The target is the cysteine protease YraA, with this sequence: MGSTLTGRAVAMLAADGVEQVELVEPRKAVEAEGGTVTLLSISPGEIQAMNSDLNPADKFPVDRVVSDASAGEFDALILPGGTINPDKLRLDESAVGFVRDFFASGKPVGVICHGPITLIEAGVAKGRTLTSYPSIRTDLRNAGANVVDQEVVNDNGLVSSRNPDDLPAFCAKIVEEFAEGKHRVHDEGATA

The starting design is a 63-residue minibinder: VSDYEEEDERERLRMLRYYMRLAERLDRLYESGKITEELYEDFRYHLERLIYYTYYYYRRRRQ

In silico complex, binder last:
Amino acid sequence: MGSTLTGRAVAMLAADGVEQVELVEPRKAVEAEGGTVTLLSISPGEIQAMNSDLNPADKFPVDRVVSDASAGEFDALILPGGTINPDKLRLDESAVGFVRDFFASGKPVGVICHGPITLIEAGVAKGRTLTSYPSIRTDLRNAGANVVDQEVVNDNGLVSSRNPDDLPAFCAKIVEEFAEGKHRVHDEGATA
Amino acid sequence: VSDYEEEDERERLRMLRYYMRLAERLDRLYESGKITEELYEDFRYHLERLIYYTYYYYRRRRQ
């Protein structure tokens, strides 16, 4: 039986402070469909995940340091949340550059919770429609995004969700989008 | 002040209080030996950044 993501290389970019279920559930969803998830981070070794921001959870081995990776190696990107994680990512030039390059490629991206903070730093949120954790929605609007309050939003391959309660819908949508790949779905008829 | 700006200020105050409570929780985790000094110092630095940004509207300080 074939999996819909067989042969897909998916990057997950996260640092210490990542919300554990926002790492684990999307990885599980991708792997259940035959995809491969590579954990990228800003330093080698392990990252410390958290439950509810600061309750220490598991540690996860870093597969690659983001400064040693290029967006061209991957078919899709996942940006989980957590309070600390995106703040660490937004301060790392290689992490921000990787995200910027990934968006320039047109390949699909899933981002959840506070994860969109990194999009603001990369300068790729302008003109996009997305959702997020409530506390950063004003920041996204100021960056030029069209922010909505929905369980899951798909803006031409940019999939976003609000918090861990949205993970079932988020995971289902990213599997669909990652299987479709680079979006040029309908030529000129797309209206935003 | 518009309704939009007023709601933004209330949301930022709620987030400030939340970050300050997180800093207190982090201190307790360290004092009880549940996290390393390296992780504590790293997370404390980032929480202090978030508190400072939220309090001073860092993105807009050039205004």

Every statement about binding here rests on the scoring of predicted interfaces, so both structures and outcomes are computed rather than measured.

## Variant 1: L29W/D42W

Applied to the starting design, L29W/D42W is predicted to be very harmful. Leu29, on the binder's first helix, originally rests against target Leu54. Asp42, on its second helix, forms a salt bridge with target Lys88, despite lying near the like-charged target Asp16. The variant cannot be placed reliably on the target. Excess bulk or the lost charge could be responsible, and the starting design remains the incumbent, the best design so far.

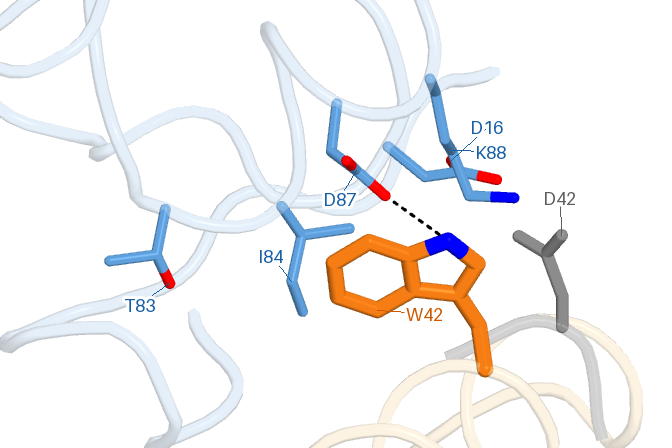
D42W, with the old side chain in gray, the new one in orange and target residues, including Asp16 and Lys88, in blue. Dashes in these pictures mark polar contacts in a single prediction; the discussion ignores those that don't recur across predictions.

## Variant 2: L22Y/H46R

With L22Y/H46R, the modelled interaction gets weaker. Binder Leu22 sits among target Asp53, Leu54 and Thr83, while binder His46 lies against target Ile84 and Lys88 and hydrogen-bonds to target Asp87. No dependable binding mode emerges for the variant, which is dropped. Tyrosine may crowd the first site, or arginine may bring unwelcome positive charge toward the lysine.

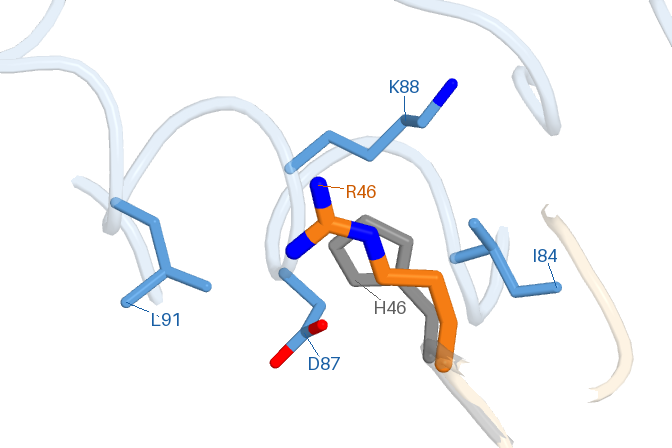
H46R beside target Ile84, Asp87, Lys88 and Leu91.

## Variant 3: E11R/L39A

The predicted effect of E11R/L39A is negative. In the incumbent, Glu11 only grazes target Pro134 and Ser135, and Leu39 contacts target Gln48. One change reverses a charge and the other removes most of a hydrophobic side chain. Either could matter, but the variant's placement is too uncertain to tell, and neither is kept.

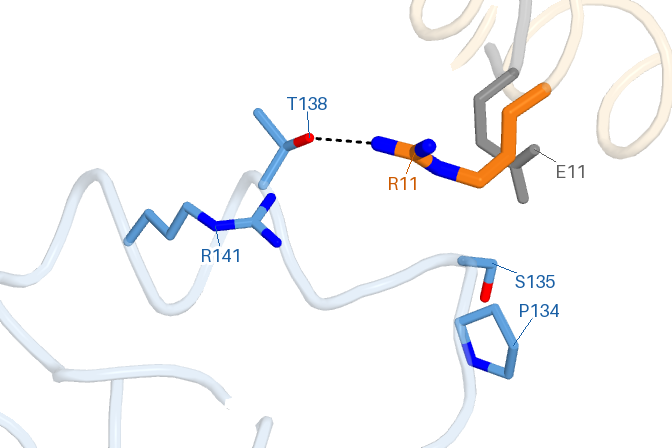
E11R with target Pro134, Ser135, Thr138 and Arg141.

## Variant 4: R25I/L50R

R25I/L50R is computed to be unfavorable. Binder Arg25 lies along target Leu54 and hydrogen-bonds to target Asn55, a bond that an isoleucine side chain cannot make. Binder Leu50 touches target Asp87, so arginine there might seem to offer a salt bridge, but the model yields no trustworthy arrangement in which to look for one. The incumbent stands.

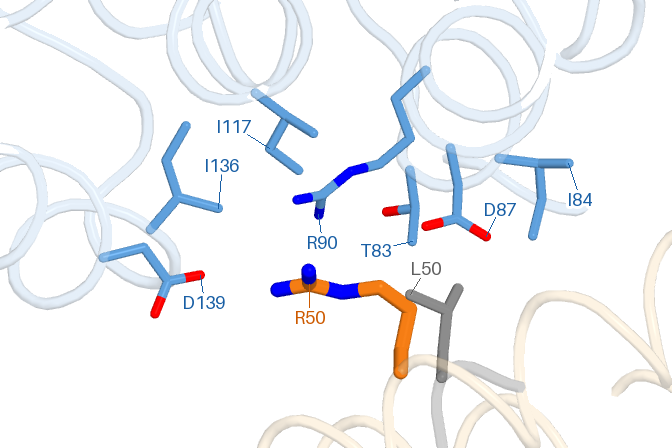
L50R among target residues that include Ile84, Asp87, Arg90 and Asp139.

## Variant 5: R12L/Y19Q

The modelled interaction gets much weaker with R12L/Y19Q. On the binder's first helix, Arg12 forms a salt bridge with target Asp139 and Tyr19 leans on target Thr83. The variant gives up both the charge and the aromatic ring, and its position on the target becomes uncertain. It is discarded without revealing which loss matters more.

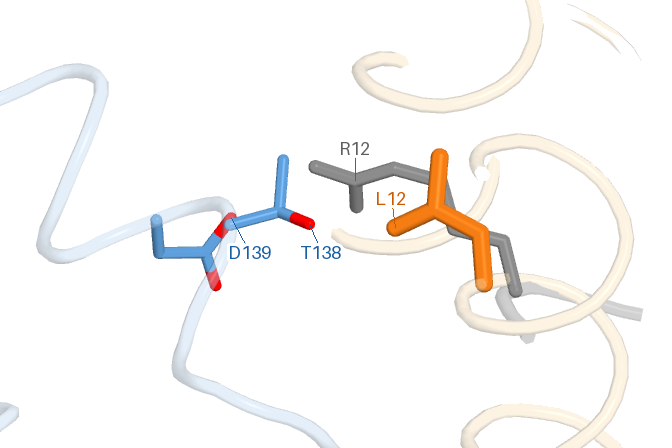
R12L near target Thr138 and Asp139, with the variant laid onto the earlier design's pose.

## Variant 6: R12Y

On its own, R12Y has a strongly negative predicted effect. Tyrosine cannot reproduce the charge pairing between binder Arg12 and target Asp139, and the complex has no convincing geometry. This isolates position 12 as sensitive, although the cause could be the missing charge, a poorly accommodated ring, or both. Arginine stays.

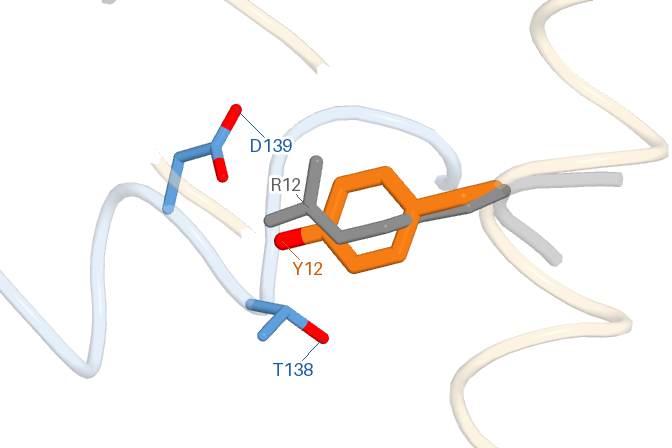
R12Y superimposed on the earlier design's pose, next to target Thr138 and Asp139.

## Variant 7: D8G

D8G is predicted to be harmless, with no clear gain, so the incumbent is unchanged. Binder Asp8 hydrogen-bonds to target Thr138, which glycine hardly reaches. Binder Glu11 takes up a bond to that threonine and binder Leu39 gains contact with target Met50, which may compensate. The salt bridge from binder Arg12 to target Asp139 also disappears, suggesting that its loss alone may not explain R12Y.

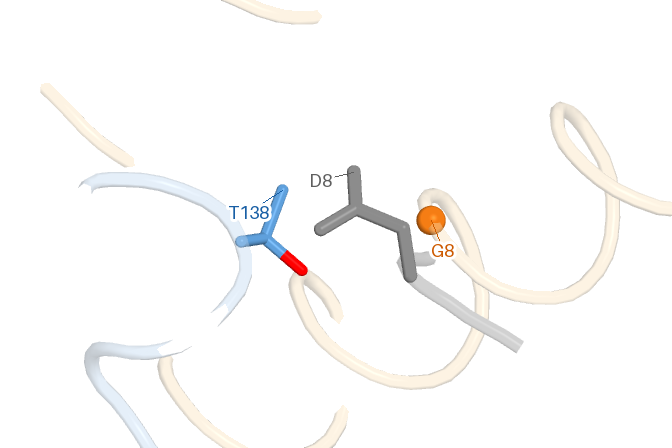
D8G opposite target Thr138.

## Variant 8: M15Q/R60E

M15Q/R60E is computed to be favorable and becomes the incumbent. Where binder Met15 simply rests on target Ser135, Gln15 hydrogen-bonds to that residue's backbone. An amide plausibly suits this polar patch better than a thioether does. Binder position 60 has no lasting target contact as either arginine or glutamate. The contacts thus point toward glutamine, but the paired changes leave the credit unassigned.

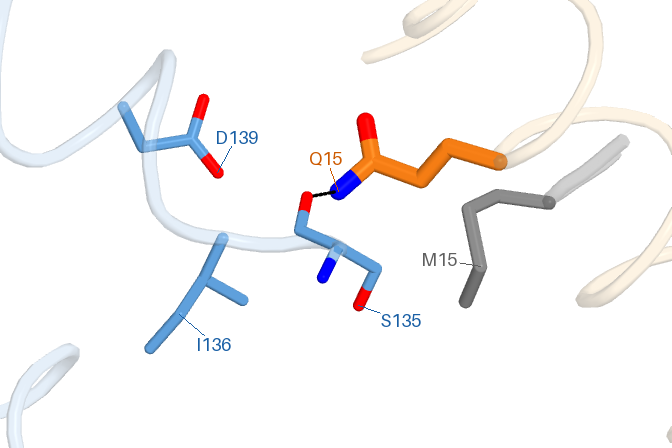
M15Q alongside target Ser135, Ile136 and Asp139.

## Variant 9: Q15M/Y18H

Relative to the new incumbent, Q15M/Y18H makes the modelled interaction weaker. Restoring binder Met15 trades the backbone hydrogen bond at target Ser135 for simple packing. Binder Tyr18 both touches and hydrogen-bonds to target Asp53, whereas the shorter His18 only brushes target Thr83. Elsewhere, binder Tyr57 loses its bond to target Asn142. Both changes remove polar contacts, so either may contribute, and neither is carried forward.

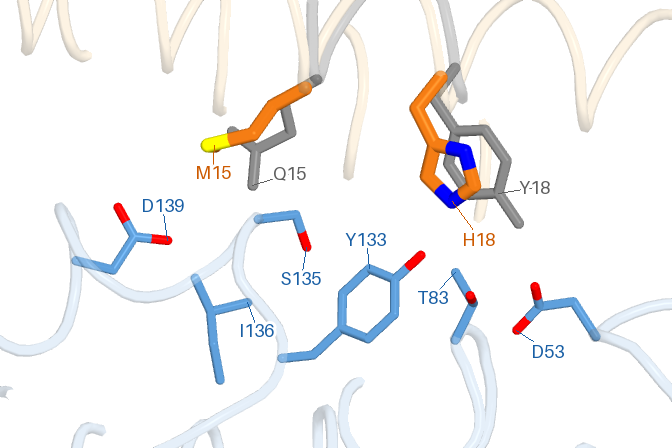
Q15M/Y18H with nearby target residues, including Asp53, Thr83 and Ser135.

## Variant 10: R25L

R25L is predicted to be very harmful. In the incumbent, Arg25 lies against target Leu54 and donates a hydrogen bond to the backbone of target Ser52. Leucine offers hydrocarbon but no side-chain donor, and the variant finds no reliable placement. Together with the earlier variant containing R25I, this suggests that hydrophobicity cannot replace arginine's reach and charged tip. Arg25 is retained.

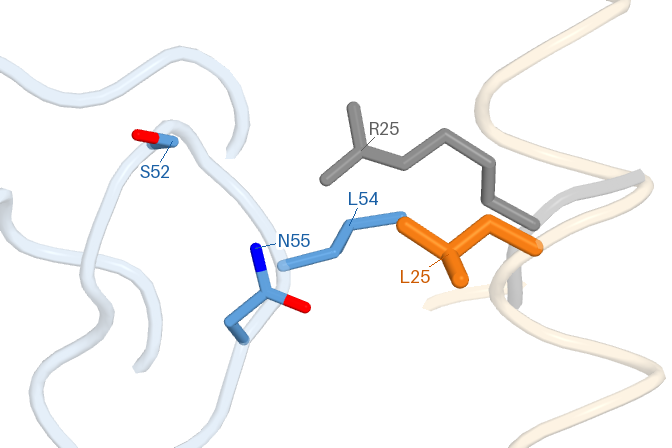
R25L beside target Ser52, Leu54 and Asn55.

## Variant 11: R49E/Y57S

The predicted effect of R49E/Y57S is about neutral, and the incumbent stays. Binder Arg49 pairs with target Asp87 and touches target Leu91, but also sits near the positive target Arg90. Binder Tyr57 hydrogen-bonds to target Asn142. Neither replacement keeps a steady contact. Meanwhile, binder Gln15 gains a bond to target Asp139, and binder Tyr18 gains bonds to target Thr83 and His114. The lost contacts may be dispensable, or these gains may offset them.

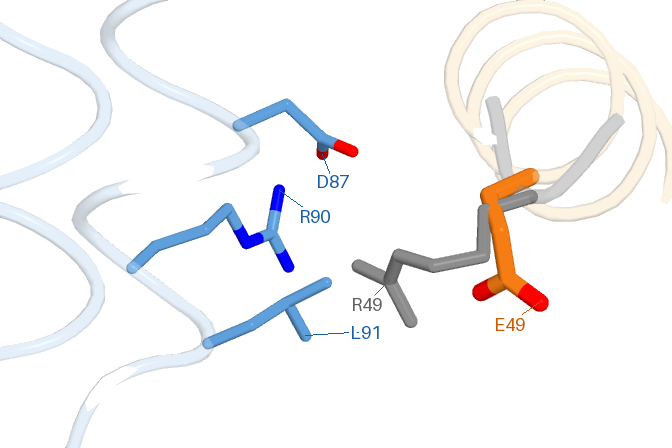
R49E near target Asp87, Arg90 and Leu91.

## Variant 12: I35V

With I35V, the modelled interaction gets stronger, giving a new incumbent. Ile35, in the loop between the binder's helices, makes only glancing contact with target Pro56, while the smaller valine settles against it. Farther away, binder Gln15 gains a hydrogen bond to target Asp139, and binder Tyr18 exchanges its bond to target Asp53 for bonds to target Thr83 and His114. Binder Asp8 loses its bond to target Thr138, and binder Leu29 its contact with the proline.

Trimming the loop residue may let the binder seat better. The same new hydrogen bonds appear in the neutral variant 11, however, so they are unlikely to be the whole explanation.

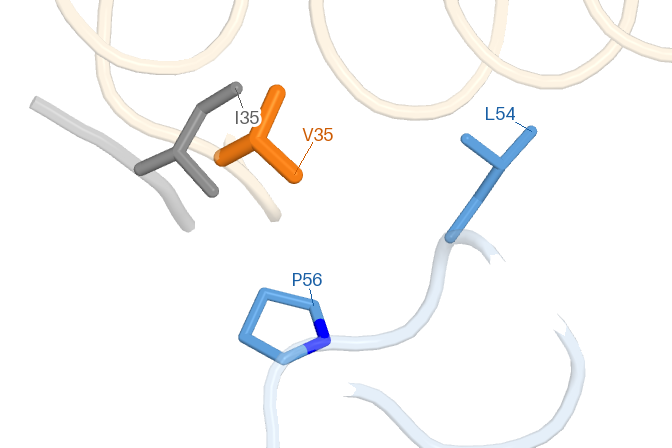
I35V next to target Leu54 and Pro56.

## Variant 13: D8N/E60K

D8N/E60K is predicted to be helpful, and both changes enter the incumbent. Binder Asp8 by now only skims target Thr138 and Asn142, whereas Asn8 hydrogen-bonds to the latter. Its amide can both donate and accept, which may suit that partner. Binder position 60 still makes no persistent contact. Both changes also make the binder less negative, so the new bond cannot be separated from a broader charge effect.

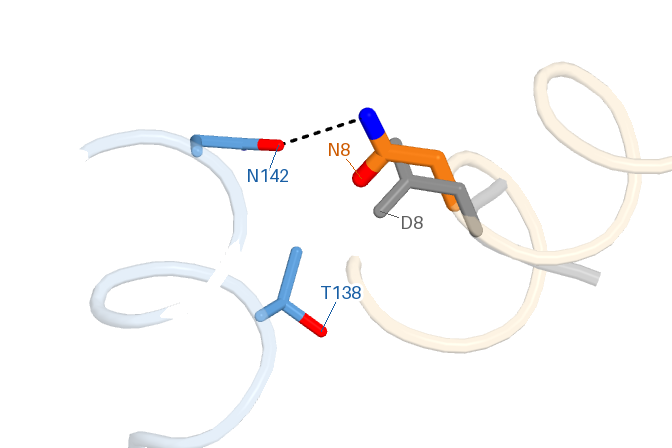
D8N with target Thr138 and Asn142.

## Variant 14: L47W

L47W is computed to be highly unfavorable and is not adopted. Leu47, on the binder's second helix, sits against target Ile84. Tryptophan keeps that contact and adds a hydrogen bond to target Thr83. However, binder Tyr18 loses its own bond to that threonine and its packing with target Tyr133, and binder Asn8 loses its bond to target Asn142. The large ring appears to gain a local contact at the expense of the wider fit.

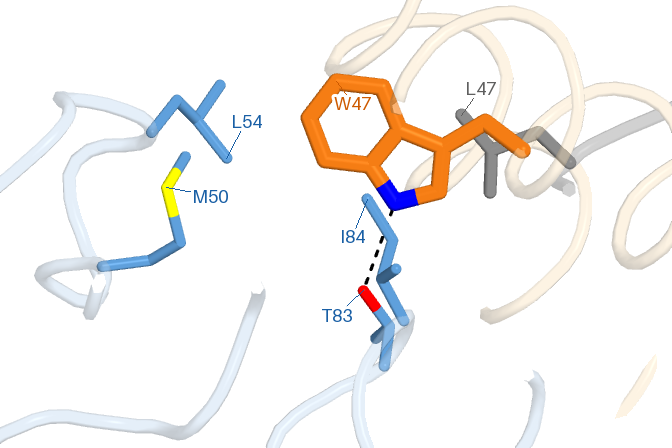
L47W amid target Met50, Leu54, Thr83 and Ile84.

## Variant 15: Y18E/I51V

For Y18E/I51V, the predicted effect is strongly negative. The incumbent's Tyr18 hydrogen-bonds to target Thr83 and His114 and nestles against target Tyr133 and Ser135, while its Ile51 has no regular partner on the target. The variant's binding mode is unresolved, and it is set aside. Losing the tyrosine is the likelier cause, though this pair alone cannot establish that.

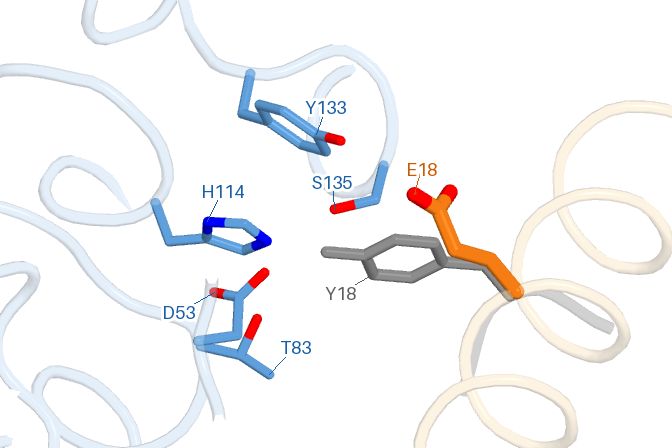
Y18E from the double variant, laid onto the earlier design's pose among target Asp53, Thr83, His114, Tyr133 and Ser135.

## Variant 16: Y18E

Y18E alone makes the modelled interaction much weaker, so the previous result does not require I51V. Again no credible placement emerges. Glutamate lacks the ring and reach with which binder Tyr18 spans its target partners, and it would put a negative charge near target Asp53. Any of these could explain the loss, and the incumbent keeps its tyrosine.

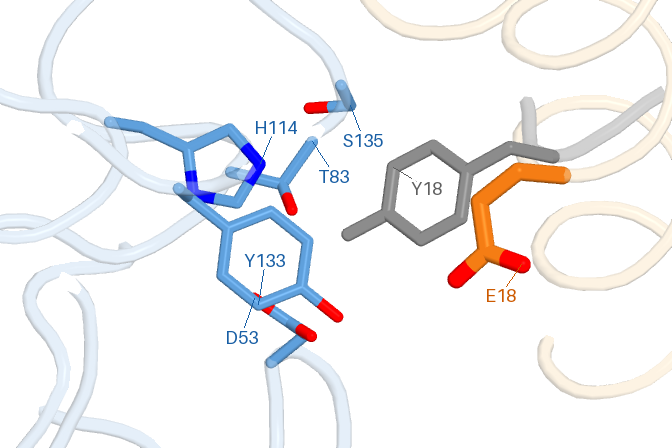
Y18E alone, overlaid on the earlier design's pose with target Asp53, Thr83, His114, Tyr133 and Ser135.

## Variant 17: M20Q/L47W

M20Q/L47W is predicted to be very harmful, leaving the incumbent in place. Binder position 20 makes no sustained target contact before or after. Binder Trp47 touches target Leu54 and Ile84 and again bonds to target Thr83, while binder Tyr18 again loses that partner. Bonds from binder Gln15 to target Asp139 and from binder Arg25 to the target Ser52 backbone also vanish. As in variant 14, the tryptophan probably disturbs how the first helix sits, and M20Q does not rescue it.

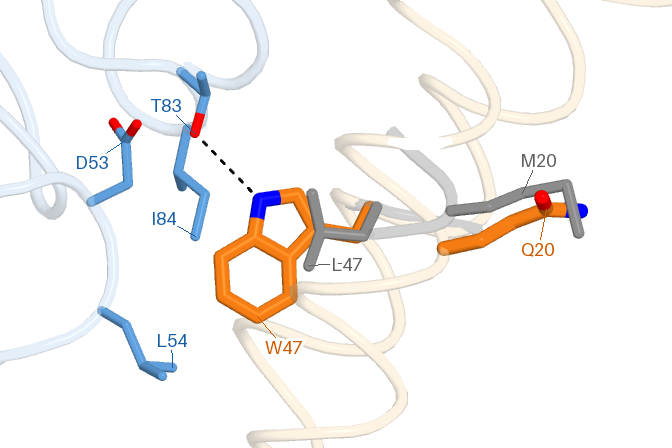
M20Q/L47W shown with target Asp53, Leu54, Thr83 and Ile84.

## What the predictions favor

The best design overall is variant 13, which differs from the start by D8N/M15Q/I35V/R60K. Its modelled interaction is much stronger than that of the starting design, and its interface is predicted with confidence.

Its sequence is: VSDYEEENERERLRQLRYYMRLAERLDRLYESGKVTEELYEDFRYHLERLIYYTYYYYRKRRQ

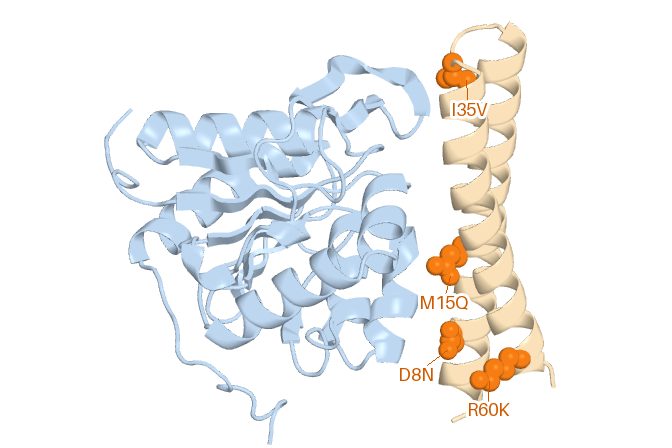
The whole final complex, with the target in pale blue, the binder in pale orange and side chains that differ from the start as orange spheres.

Early in the binder's first helix, the predictions favor polar side chains facing the target stretch from Ser135 to Asn142. Binder Asn8 and Gln15 supply hydrogen-bonding amides, although each arrives together with a change at position 60. Binder Glu11 and Arg12 pair with target Arg141 and Asp139, respectively. Single changes give the clearest support for keeping three binder residues: Arg12, Tyr18 with its ring and hydroxyl near target Tyr133, Thr83 and His114, and Arg25 reaching to target Ser52 and Asn55.

The modelled hydrophobic contacts center on target Leu54, met by binder Leu22, Leu26 and Leu29, and on target Ile84, met by binder Phe43, His46 and Leu47. Modest size is favored where tested singly, with valine preferred to isoleucine at binder position 35 and leucine to tryptophan at 47. Binder Asp42 and His46 add polar links to target Lys88 and Asp87, though they are tested only in paired changes. Binder positions 49 and 57 appear more tolerant.

The predictions argue against tyrosine at binder position 12, an acid at 18, a purely hydrophobic residue at 25 and a bulky ring at 47, even when that ring makes a new hydrogen bond of its own.